Side-chain replacements in a minibinder directed at an Alloiococcus otitis RCK protein

The starting design is a 63-residue minibinder that lays two helices against a helical surface of the RCK N-terminal domain-containing protein from Alloiococcus otitis. All structures and outcomes described here come from computation, and no affinity has been measured.

Target sequence, possibly a single domain of the protein: MAQTIGVLGLGIFGSTIAKELGSHHHNVIAIDCNEENVNRIDPYISQGIVGDFTQYDLLKEVAIEQCDQVVVAAGSSLEASVLAIMHLKELGVENITAKSKNHDYMRIMKELGANRVIRPEYEMGLRVARKIMKPRLMDIIDLDDKTSIIEFKPPQEWVGRSLSDLKIRQHFSLNVIGLKDSAKQKRTYQVDPNEVINPNTILIVIGDSNEIENFRLD

Starting binder sequence: GDDDDDYGDDLEELMDELLSILKALLGMGNKKLVVEAIRIYMNAPDDEKKEVIKELREILASQ

Here is the predicted structure of the unmutated complex.
Amino acid sequence: MAQTIGVLGLGIFGSTIAKELGSHHHNVIAIDCNEENVNRIDPYISQGIVGDFTQYDLLKEVAIEQCDQVVVAAGSSLEASVLAIMHLKELGVENITAKSKNHDYMRIMKELGANRVIRPEYEMGLRVARKIMKPRLMDIIDLDDKTSIIEFKPPQEWVGRSLSDLKIRQHFSLNVIGLKDSAKQKRTYQVDPNEVINPNTILIVIGDSNEIENFRLD
Amino acid sequence: GDDDDDYGDDLEELMDELLSILKALLGMGNKKLVVEAIRIYMNAPDDEKKEVIKELREILASQ
């Protein structure tokens, strides 16, 4: 379903979000004080507004509260972000995502009404470090504090052995819930215990986050 | 890691106090004062932040 999303601030983070959403046929209302920033993304979006989104009257004039979500991507200014968040809450916006520089700013933004706060440089740094440390890890989804789903490349010594032969649940306390063929980009969620691991096999498993953390993915 | 684990416990408590003050000021509709409180606190040296909190609480009490 198409959504209407407000994007406040069109630096790299905000403009990337606006372009991607617009390219997938969502309605984007984008605001930045720099006309060139608005013009660059105008072909991708529903409405580009040159203005100061820290001003309550501008946000009210554009009816920002009719957006399903609003992203506050106010560069390096904590004050701009805080003003925008407070104005959005006063106008009745229920779903606010904000960019934060650090942990303290994140705590302030959440207290003042941001529903999600993202630290892009911090989060990407963690992802890069994780890929360096654990090259077999292809993807991870945390379901809660104790349970994760991961996609990983099996160790080389597993190639040529079947899932039943490896006894993965018994030996590693991990449950295989699917397979992916990396060459065909196809996933299978009805796991055949007689399925033999080949060099293109990626395993999809669920398990305890501690068991997964200790599992050899390096 | 955690930045300044032993050193940060006092600053975490002060941040908790700041957040409480900000919530109260916002509940009164005082957005300008919320911005000023944040600016004063975040720009203050760490060893002066306890006194800033005391001053901010006095300001809140006068509202």

On the binder's first helix, Met15 rests against target Asp104 and Arg107, and Asp16 forms a salt bridge with that arginine. Binder Leu19 spans target Arg107, Ile108 and Glu111, while Leu22 meets target Ile108 and Lys23 lies along target Glu111. Binder Leu26, together with Val34 from the second helix, covers target Met86 and Leu112.

Elsewhere on the second helix, Lys31 lies against target Met86 and His87, hydrogen-bonds to the histidine and pairs with target Glu90. Binder Val35 touches target Glu79 and Leu83, and Ile38 sits among target Leu78, Val82 and Ile108. Binder Arg39 forms a salt bridge with target Glu79, and Met42 leans on target Tyr105.

Each step makes replacements in the current lead, the best binder so far, and is judged against it.

1. Here leucine 22 to tyrosine, arginine 39 to phenylalanine and methionine 42 to phenylalanine are examined together. Predicted binding is greatly diminished. The variant cannot be placed reliably on the target, so its contacts are unknown. The original side chains meet target Ile108, Glu79 and Tyr105, respectively. Three aromatic rings may crowd the interface, and phenylalanine cannot form a salt bridge, but the effects are inseparable.

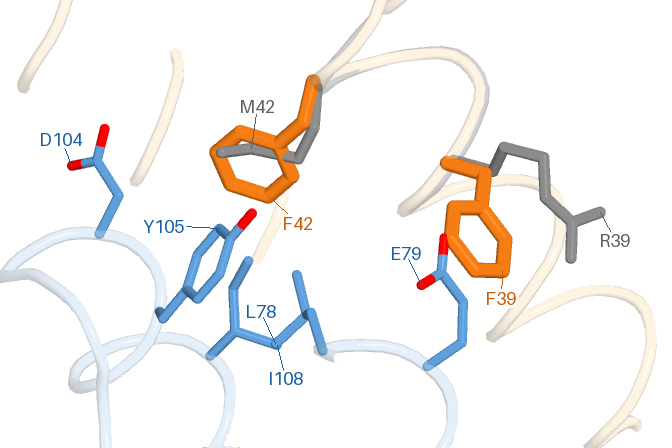
Phenylalanines replacing binder Arg39 and Met42, superposed on the earlier pose near target Glu79 and Tyr105, with old side chains gray, new ones orange and target residues blue. Only one of the repeated predictions is pictured each time, with dashes for its possible hydrogen bonds; some don't hold up in repeat predictions, and the text doesn't count them.

2. The expected effect on affinity of leucine 22 to glutamate is strongly detrimental. Where leucine touches target Ile108, glutamate lies against target Met86, close to the like charge of Glu90. The binder shifts, parting its Asp16 from target Arg107 and bringing its Glu12 near target Glu111. Lost hydrophobic packing and repulsion between acids are likely causes.

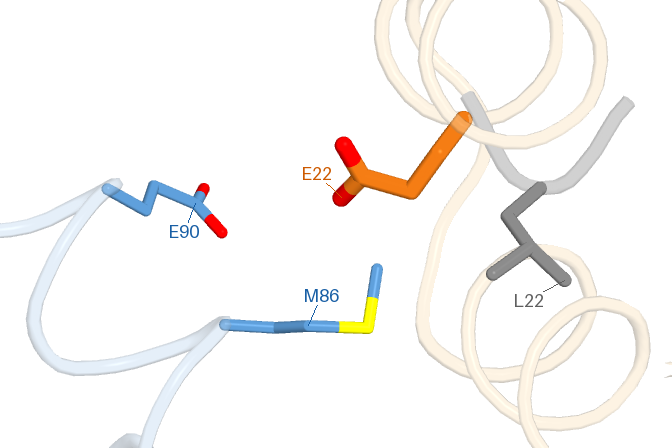
Binder leucine 22 to glutamate near target Met86 and Glu90, with the old binder superposed on the new pose.

3. The leucine 19 to tryptophan variant is built from the current lead and is predicted to be much the weaker binder. The indole keeps contact with target Glu111 and reaches Leu112, but gives up Arg107 and Ile108. Binder Val34 also loses target Leu112, although Met15 gains target Ile108. The ring seems too large to sit where leucine does.

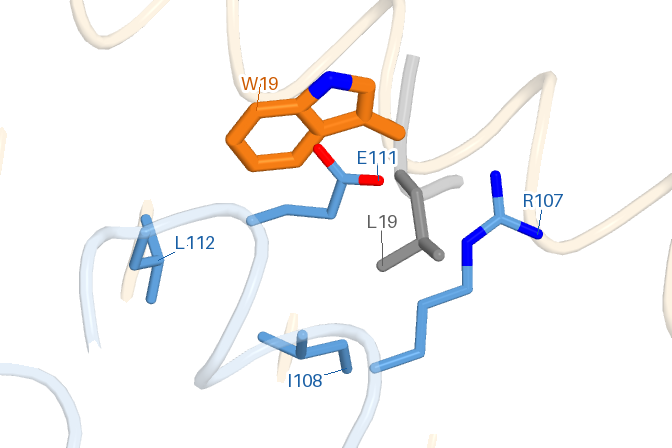
Binder leucine 19 to tryptophan, with target Arg107, Ile108, Glu111 and Leu112.

4. This step examines leucine 19 to alanine. Modelled binding is diminished by it. Alanine retains target Glu111 but falls short of Arg107 and Ile108, and that isoleucine exchanges contact with binder Ile38 for contact with Met15. Taken with the tryptophan result, this suggests that the site suits a medium-sized aliphatic side chain.

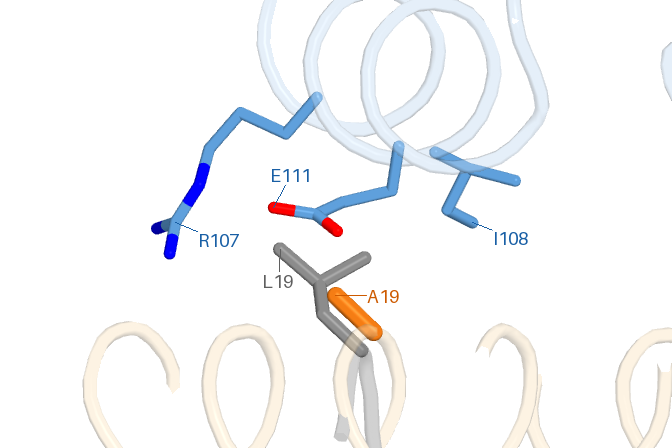
Binder leucine 19 to alanine, with target Arg107, Ile108 and Glu111.

5. For methionine 15 to phenylalanine, the predicted effect on affinity is beneficial. The ring preserves the contacts with target Asp104 and Arg107 and adds Ile108, while binder Glu12 gains a salt bridge to target Arg107. A flat, rigid ring probably covers this edge of the hydrophobic patch better than flexible methionine. This variant becomes the current lead.

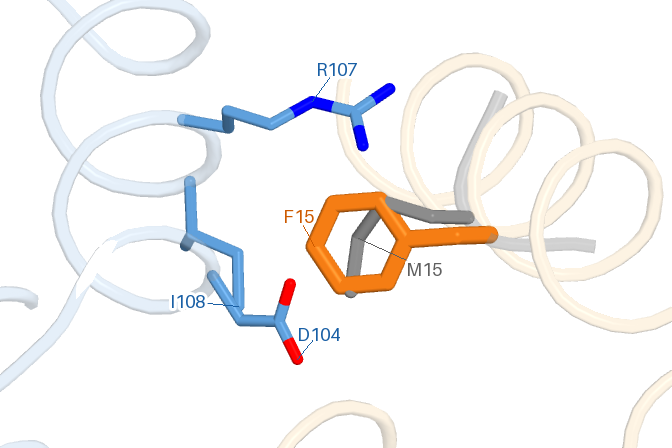
Binder methionine 15 to phenylalanine, with target Asp104, Arg107 and Ile108.

6. A variant combining phenylalanine 15 to histidine, lysine 31 to arginine and valine 34 to tryptophan is computed to bind far more weakly. No dependable arrangement of the complex emerges. Tryptophan may overfill valine's place against target Met86 and Leu112, histidine may suit target Ile108 poorly, or arginine may fail to reproduce lysine's bonds to target His87 and Glu90.

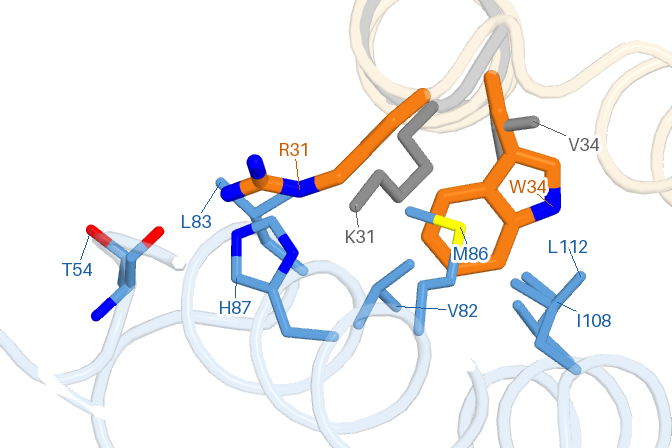
Binder lysine 31 to arginine and valine 34 to tryptophan, superposed on the earlier pose near target Met86, His87 and Leu112.

7. Here phenylalanine 15 to tyrosine, leucine 22 to isoleucine and leucine 26 to isoleucine are examined. Predicted binding falls sharply. Tyrosine keeps the ring's packing and adds hydrogen bonds to the target backbone at Asp104 and Ile108, and binder Ile22 still meets target Ile108. However, binder Ile26, Leu19 and Val34 lose target Met86, Glu111 and Leu112, respectively. Looser packing may outweigh the new hydrogen bonds, conservative as each replacement looks.

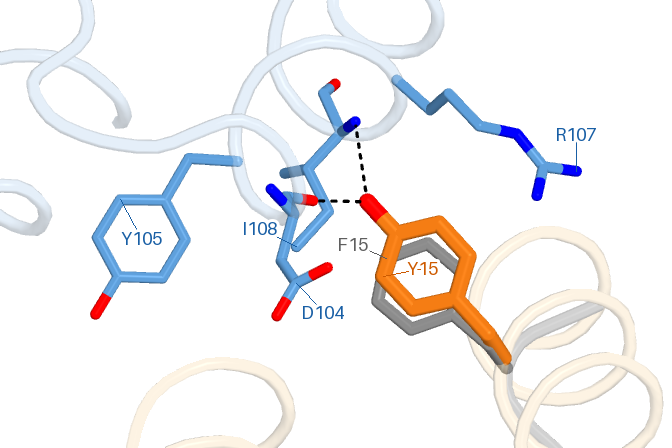
Binder phenylalanine 15 to tyrosine, with target Asp104, Tyr105, Arg107 and Ile108.

8. The computed effect on affinity of leucine 22 to histidine, lysine 23 to methionine and arginine 39 to valine is severely detrimental. The binder's placement is too uncertain to assign contacts. Plausible liabilities are a polar ring where leucine meets target Ile108 and the removal of positive charges beside target Glu111 and Glu79.

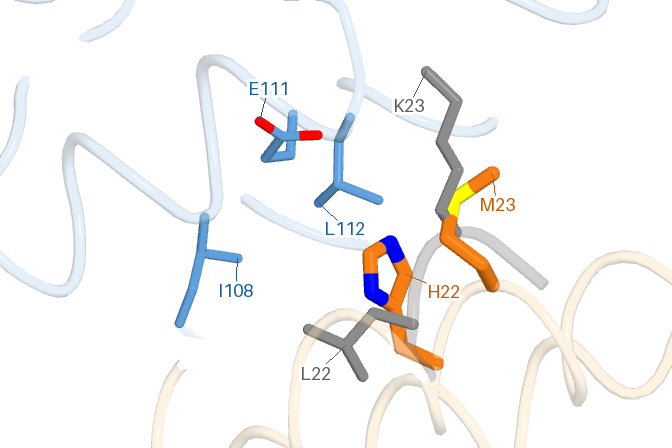
Binder leucine 22 to histidine and lysine 23 to methionine, with target Ile108, Glu111 and Leu112.

9. The leucine 22 to phenylalanine variant is built from the current lead. It is expected to be by far the weaker binder. Both side chains touch target Ile108 and nothing changes elsewhere, so the contacts do not explain the loss. Hydrophobicity alone appears insufficient here, and leucine's shape may matter.

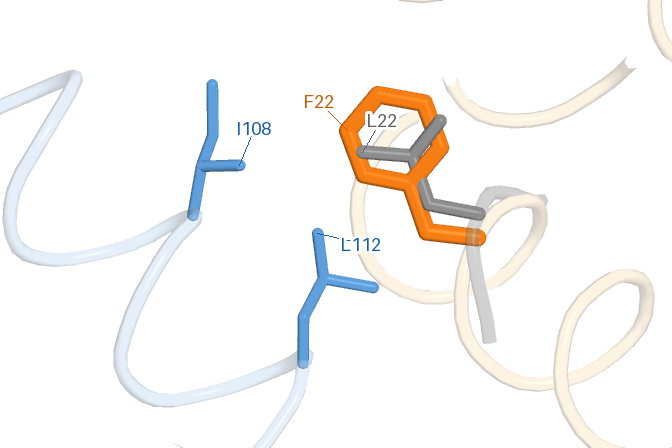
Binder leucine 22 to phenylalanine, with target Ile108 and Leu112.

10. This step examines glutamate 12 to isoleucine, phenylalanine 15 to aspartate and arginine 39 to isoleucine. Computed binding is greatly diminished. Binder Ile12 has no lasting contact in place of the salt bridge to target Arg107, and Asp15 merely grazes that arginine, abandoning target Asp104 and Ile108. Binder Ile39 touches target Glu79 without pairing with its charge. Lost packing and lost salt bridges probably both contribute.

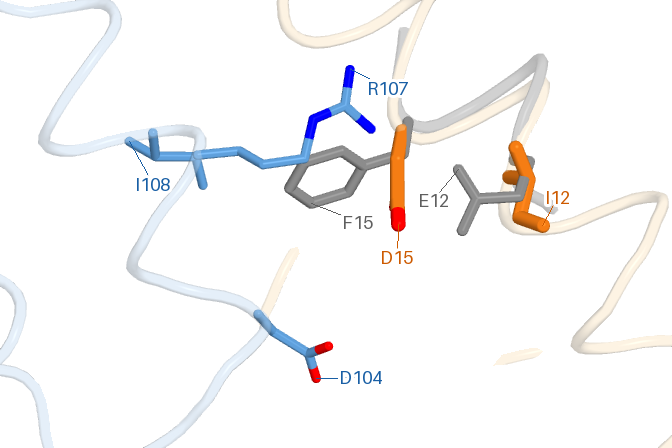
Binder glutamate 12 to isoleucine and phenylalanine 15 to aspartate, with target Asp104, Arg107 and Ile108.

11. For phenylalanine 15 to valine, leucine 19 to alanine and isoleucine 38 to tyrosine, the expected effect on affinity is strongly detrimental. The model settles on no trustworthy pose. Alanine is already unfavorable alone, valine offers less surface to target Ile108, and tyrosine may be too bulky for isoleucine's niche beside target Leu78 and Val82.

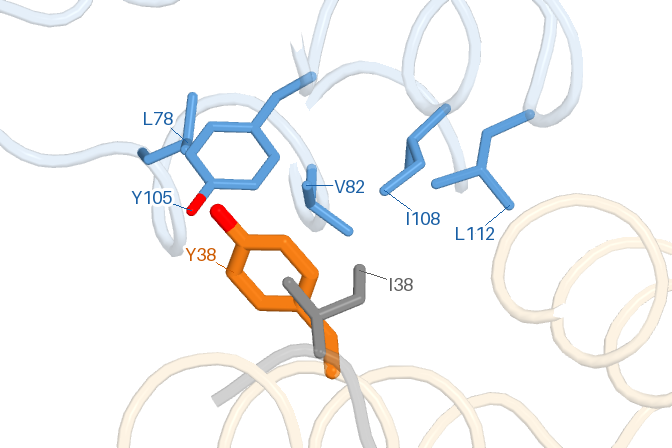
Binder isoleucine 38 to tyrosine, with target Leu78, Val82, Tyr105 and Ile108.

12. The variant carrying lysine 23 to arginine, lysine 31 to leucine and valine 35 to histidine is predicted to be the weaker binder. Its Arg23 gains a salt bridge to target Glu111, and His35 keeps valine's partners. Binder Leu31 touches target Met86 and Glu90 but forfeits lysine's hydrogen bond and salt bridge. Binder Arg39 also loses its pairing with target Glu79, and packing thins at binder Leu22 and Val34. These losses apparently exceed the gain.

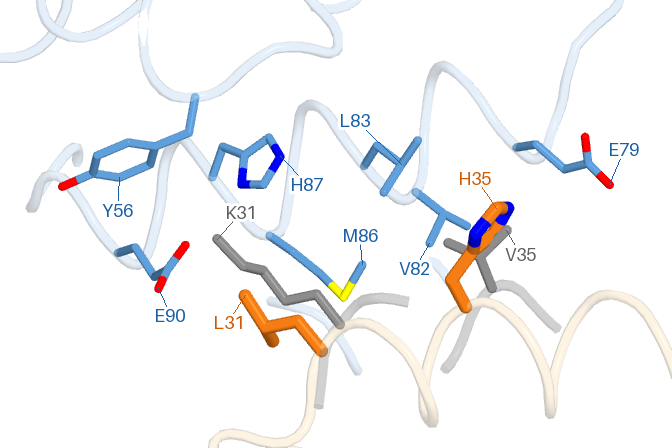
Binder lysine 31 to leucine and valine 35 to histidine, with target Glu79, Leu83, Met86, His87 and Glu90.

13. Here aspartate 16 to asparagine, leucine 26 to tyrosine and isoleucine 40 to methionine are examined. Modelled binding is essentially unaffected. Binder Asn16 trades the salt bridge to target Arg107 for a hydrogen bond, Tyr26 still covers target Met86 and Leu112, and position 40 has no persistent target contact either way. Keeping the same partners may explain the tolerance. The current lead is retained.

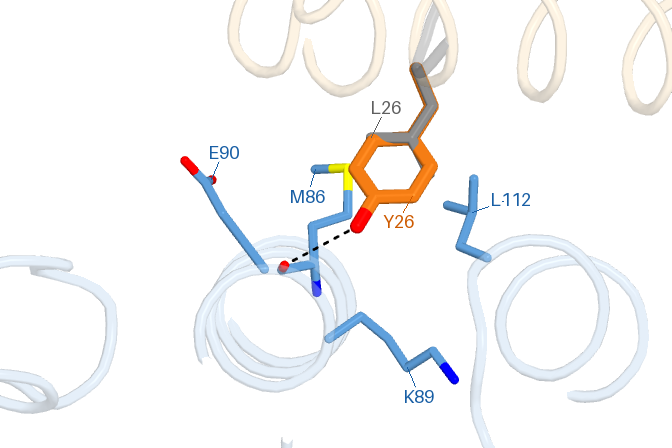
Binder leucine 26 to tyrosine, with target Met86, Lys89, Glu90 and Leu112.

14. From aspartate 16 to glutamine, no appreciable effect on affinity is expected. The salt bridge to target Arg107 dwindles to a glancing contact, and binder Leu19 loses touch with that arginine. The bridge may be dispensable because binder Glu12 also pairs with it. The replacement is not kept.

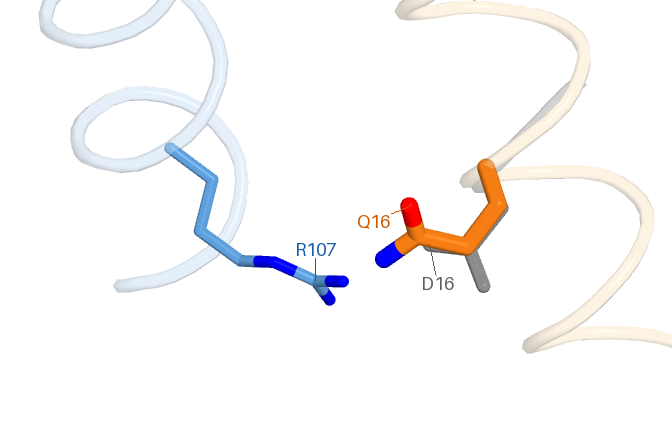
Binder aspartate 16 to glutamine, with target Arg107.

15. A variant with aspartate 16 to glutamate, valine 34 to alanine and arginine 39 to lysine is modelled as much the weaker binder. Every charge is conserved, yet no reliable complex is obtained. Alanine may leave target Met86 and Leu112 poorly covered, and lysine may engage target Glu79 less well than arginine, but neither idea is tested separately.

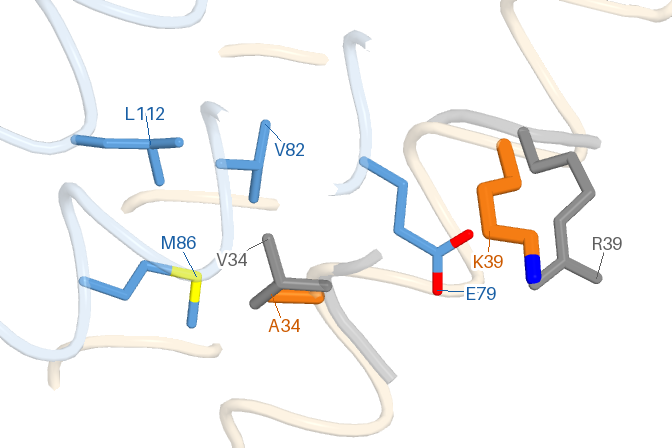
Binder valine 34 to alanine and arginine 39 to lysine, with target Glu79, Val82, Met86 and Leu112.

16. This step examines phenylalanine 15 to arginine, leucine 19 to tryptophan and valine 35 to leucine. Predicted binding is severely diminished, and the docking is too doubtful to interpret. Tryptophan is damaging alone in step 3 and may suffice as a cause. The new arginine could also repel target Arg107, while leucine's effect beside target Glu79 and Leu83 is unresolved.

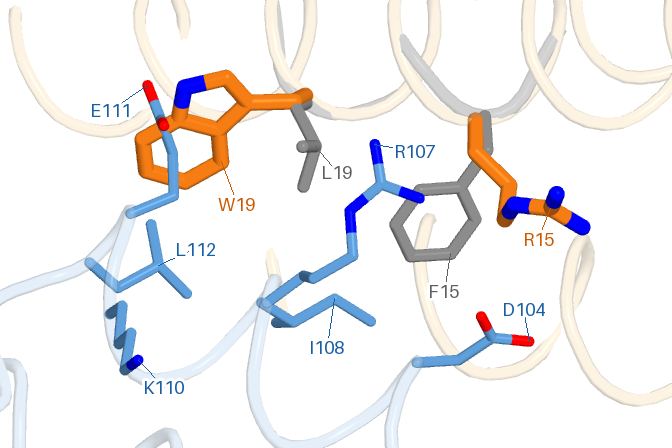
Binder phenylalanine 15 to arginine and leucine 19 to tryptophan, superposed on the earlier pose near target Asp104, Arg107, Ile108 and Glu111.

17. The predicted effect on affinity of aspartate 2 to glycine, lysine 23 to arginine and leucine 26 to asparagine is beneficial. Binder Arg23 keeps its packing against target Glu111 and adds a salt bridge, Asn26 retains target Met86 and Leu112, and loop position 2 makes no sustained target contact before or after. The new charge pair is a plausible contributor, but it also appears in the unfavorable step 12, and no replacement is isolated. All three pass into the current lead.

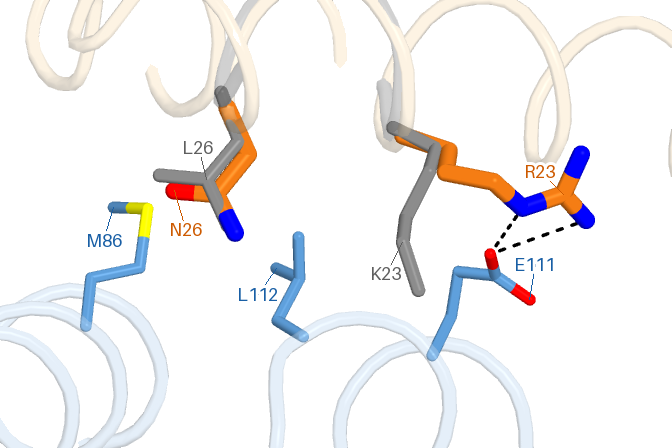
Binder lysine 23 to arginine and leucine 26 to asparagine, with target Met86, Glu111 and Leu112.

18. The aspartate 16 to glutamine variant is rebuilt from the new lead and is predicted to bind neither more strongly nor more weakly. Glutamine again only brushes target Arg107, supporting the inference that aspartate's salt bridge adds little. The lead keeps Asp16.

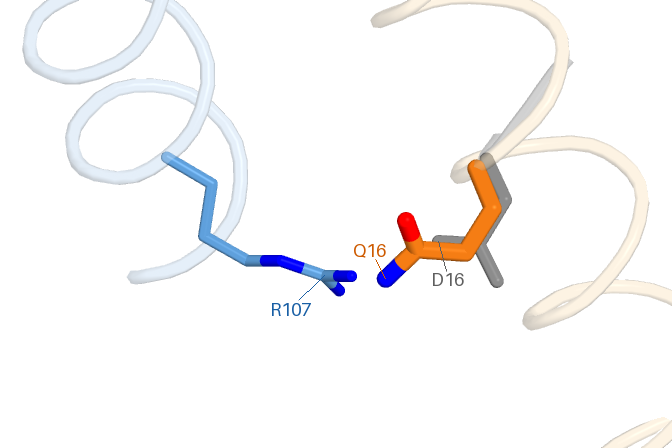
Binder aspartate 16 to glutamine, beside target Arg107.

The best design overall is that of step 17, which differs from the start at Gly2, Phe15, Arg23 and Asn26. Its interface is modelled with confidence, and its predicted binding is far better than that of the starting design.

Final binder sequence: GGDDDDYGDDLEELFDELLSILRALNGMGNKKLVVEAIRIYMNAPDDEKKEVIKELREILASQ

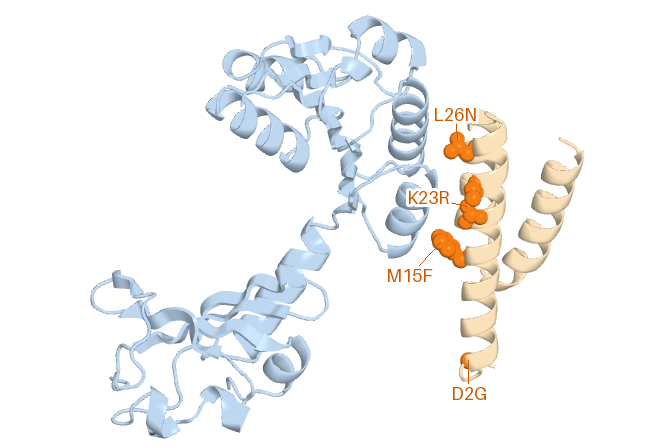
The whole final complex, with the target pale blue, the binder pale orange and side chains that differ from the start as orange spheres.

For this target, the predictions favor closely fitted hydrophobic side chains around target Ile108. The clearest preferences in the binder are phenylalanine at 15 and leucine at 19 and 22. Tryptophan and alanine at 19, and glutamate and phenylalanine at 22, are each unfavorable alone. Binder Val34, Val35, Ile38 and Met42 extend the nonpolar face over target Leu78, Val82, Leu83, Met86, Tyr105 and Leu112. Every variant altering them fares worse, although always alongside other replacements.

Around this core, the favored design sets positive charges against target glutamates: binder Arg23 with Glu111, Lys31 with Glu90 and Arg39 with Glu79. The evidence for these also comes only from combined replacements. Binder Glu12 and Asp16 face target Arg107, where position 16 tolerates a neutral amide, and position 26 accommodates leucine, tyrosine or asparagine in the combinations tried. The predictions argue against enlarging, shrinking or charging the core's aliphatic side chains, and more tentatively against removing the basic residues at its rim.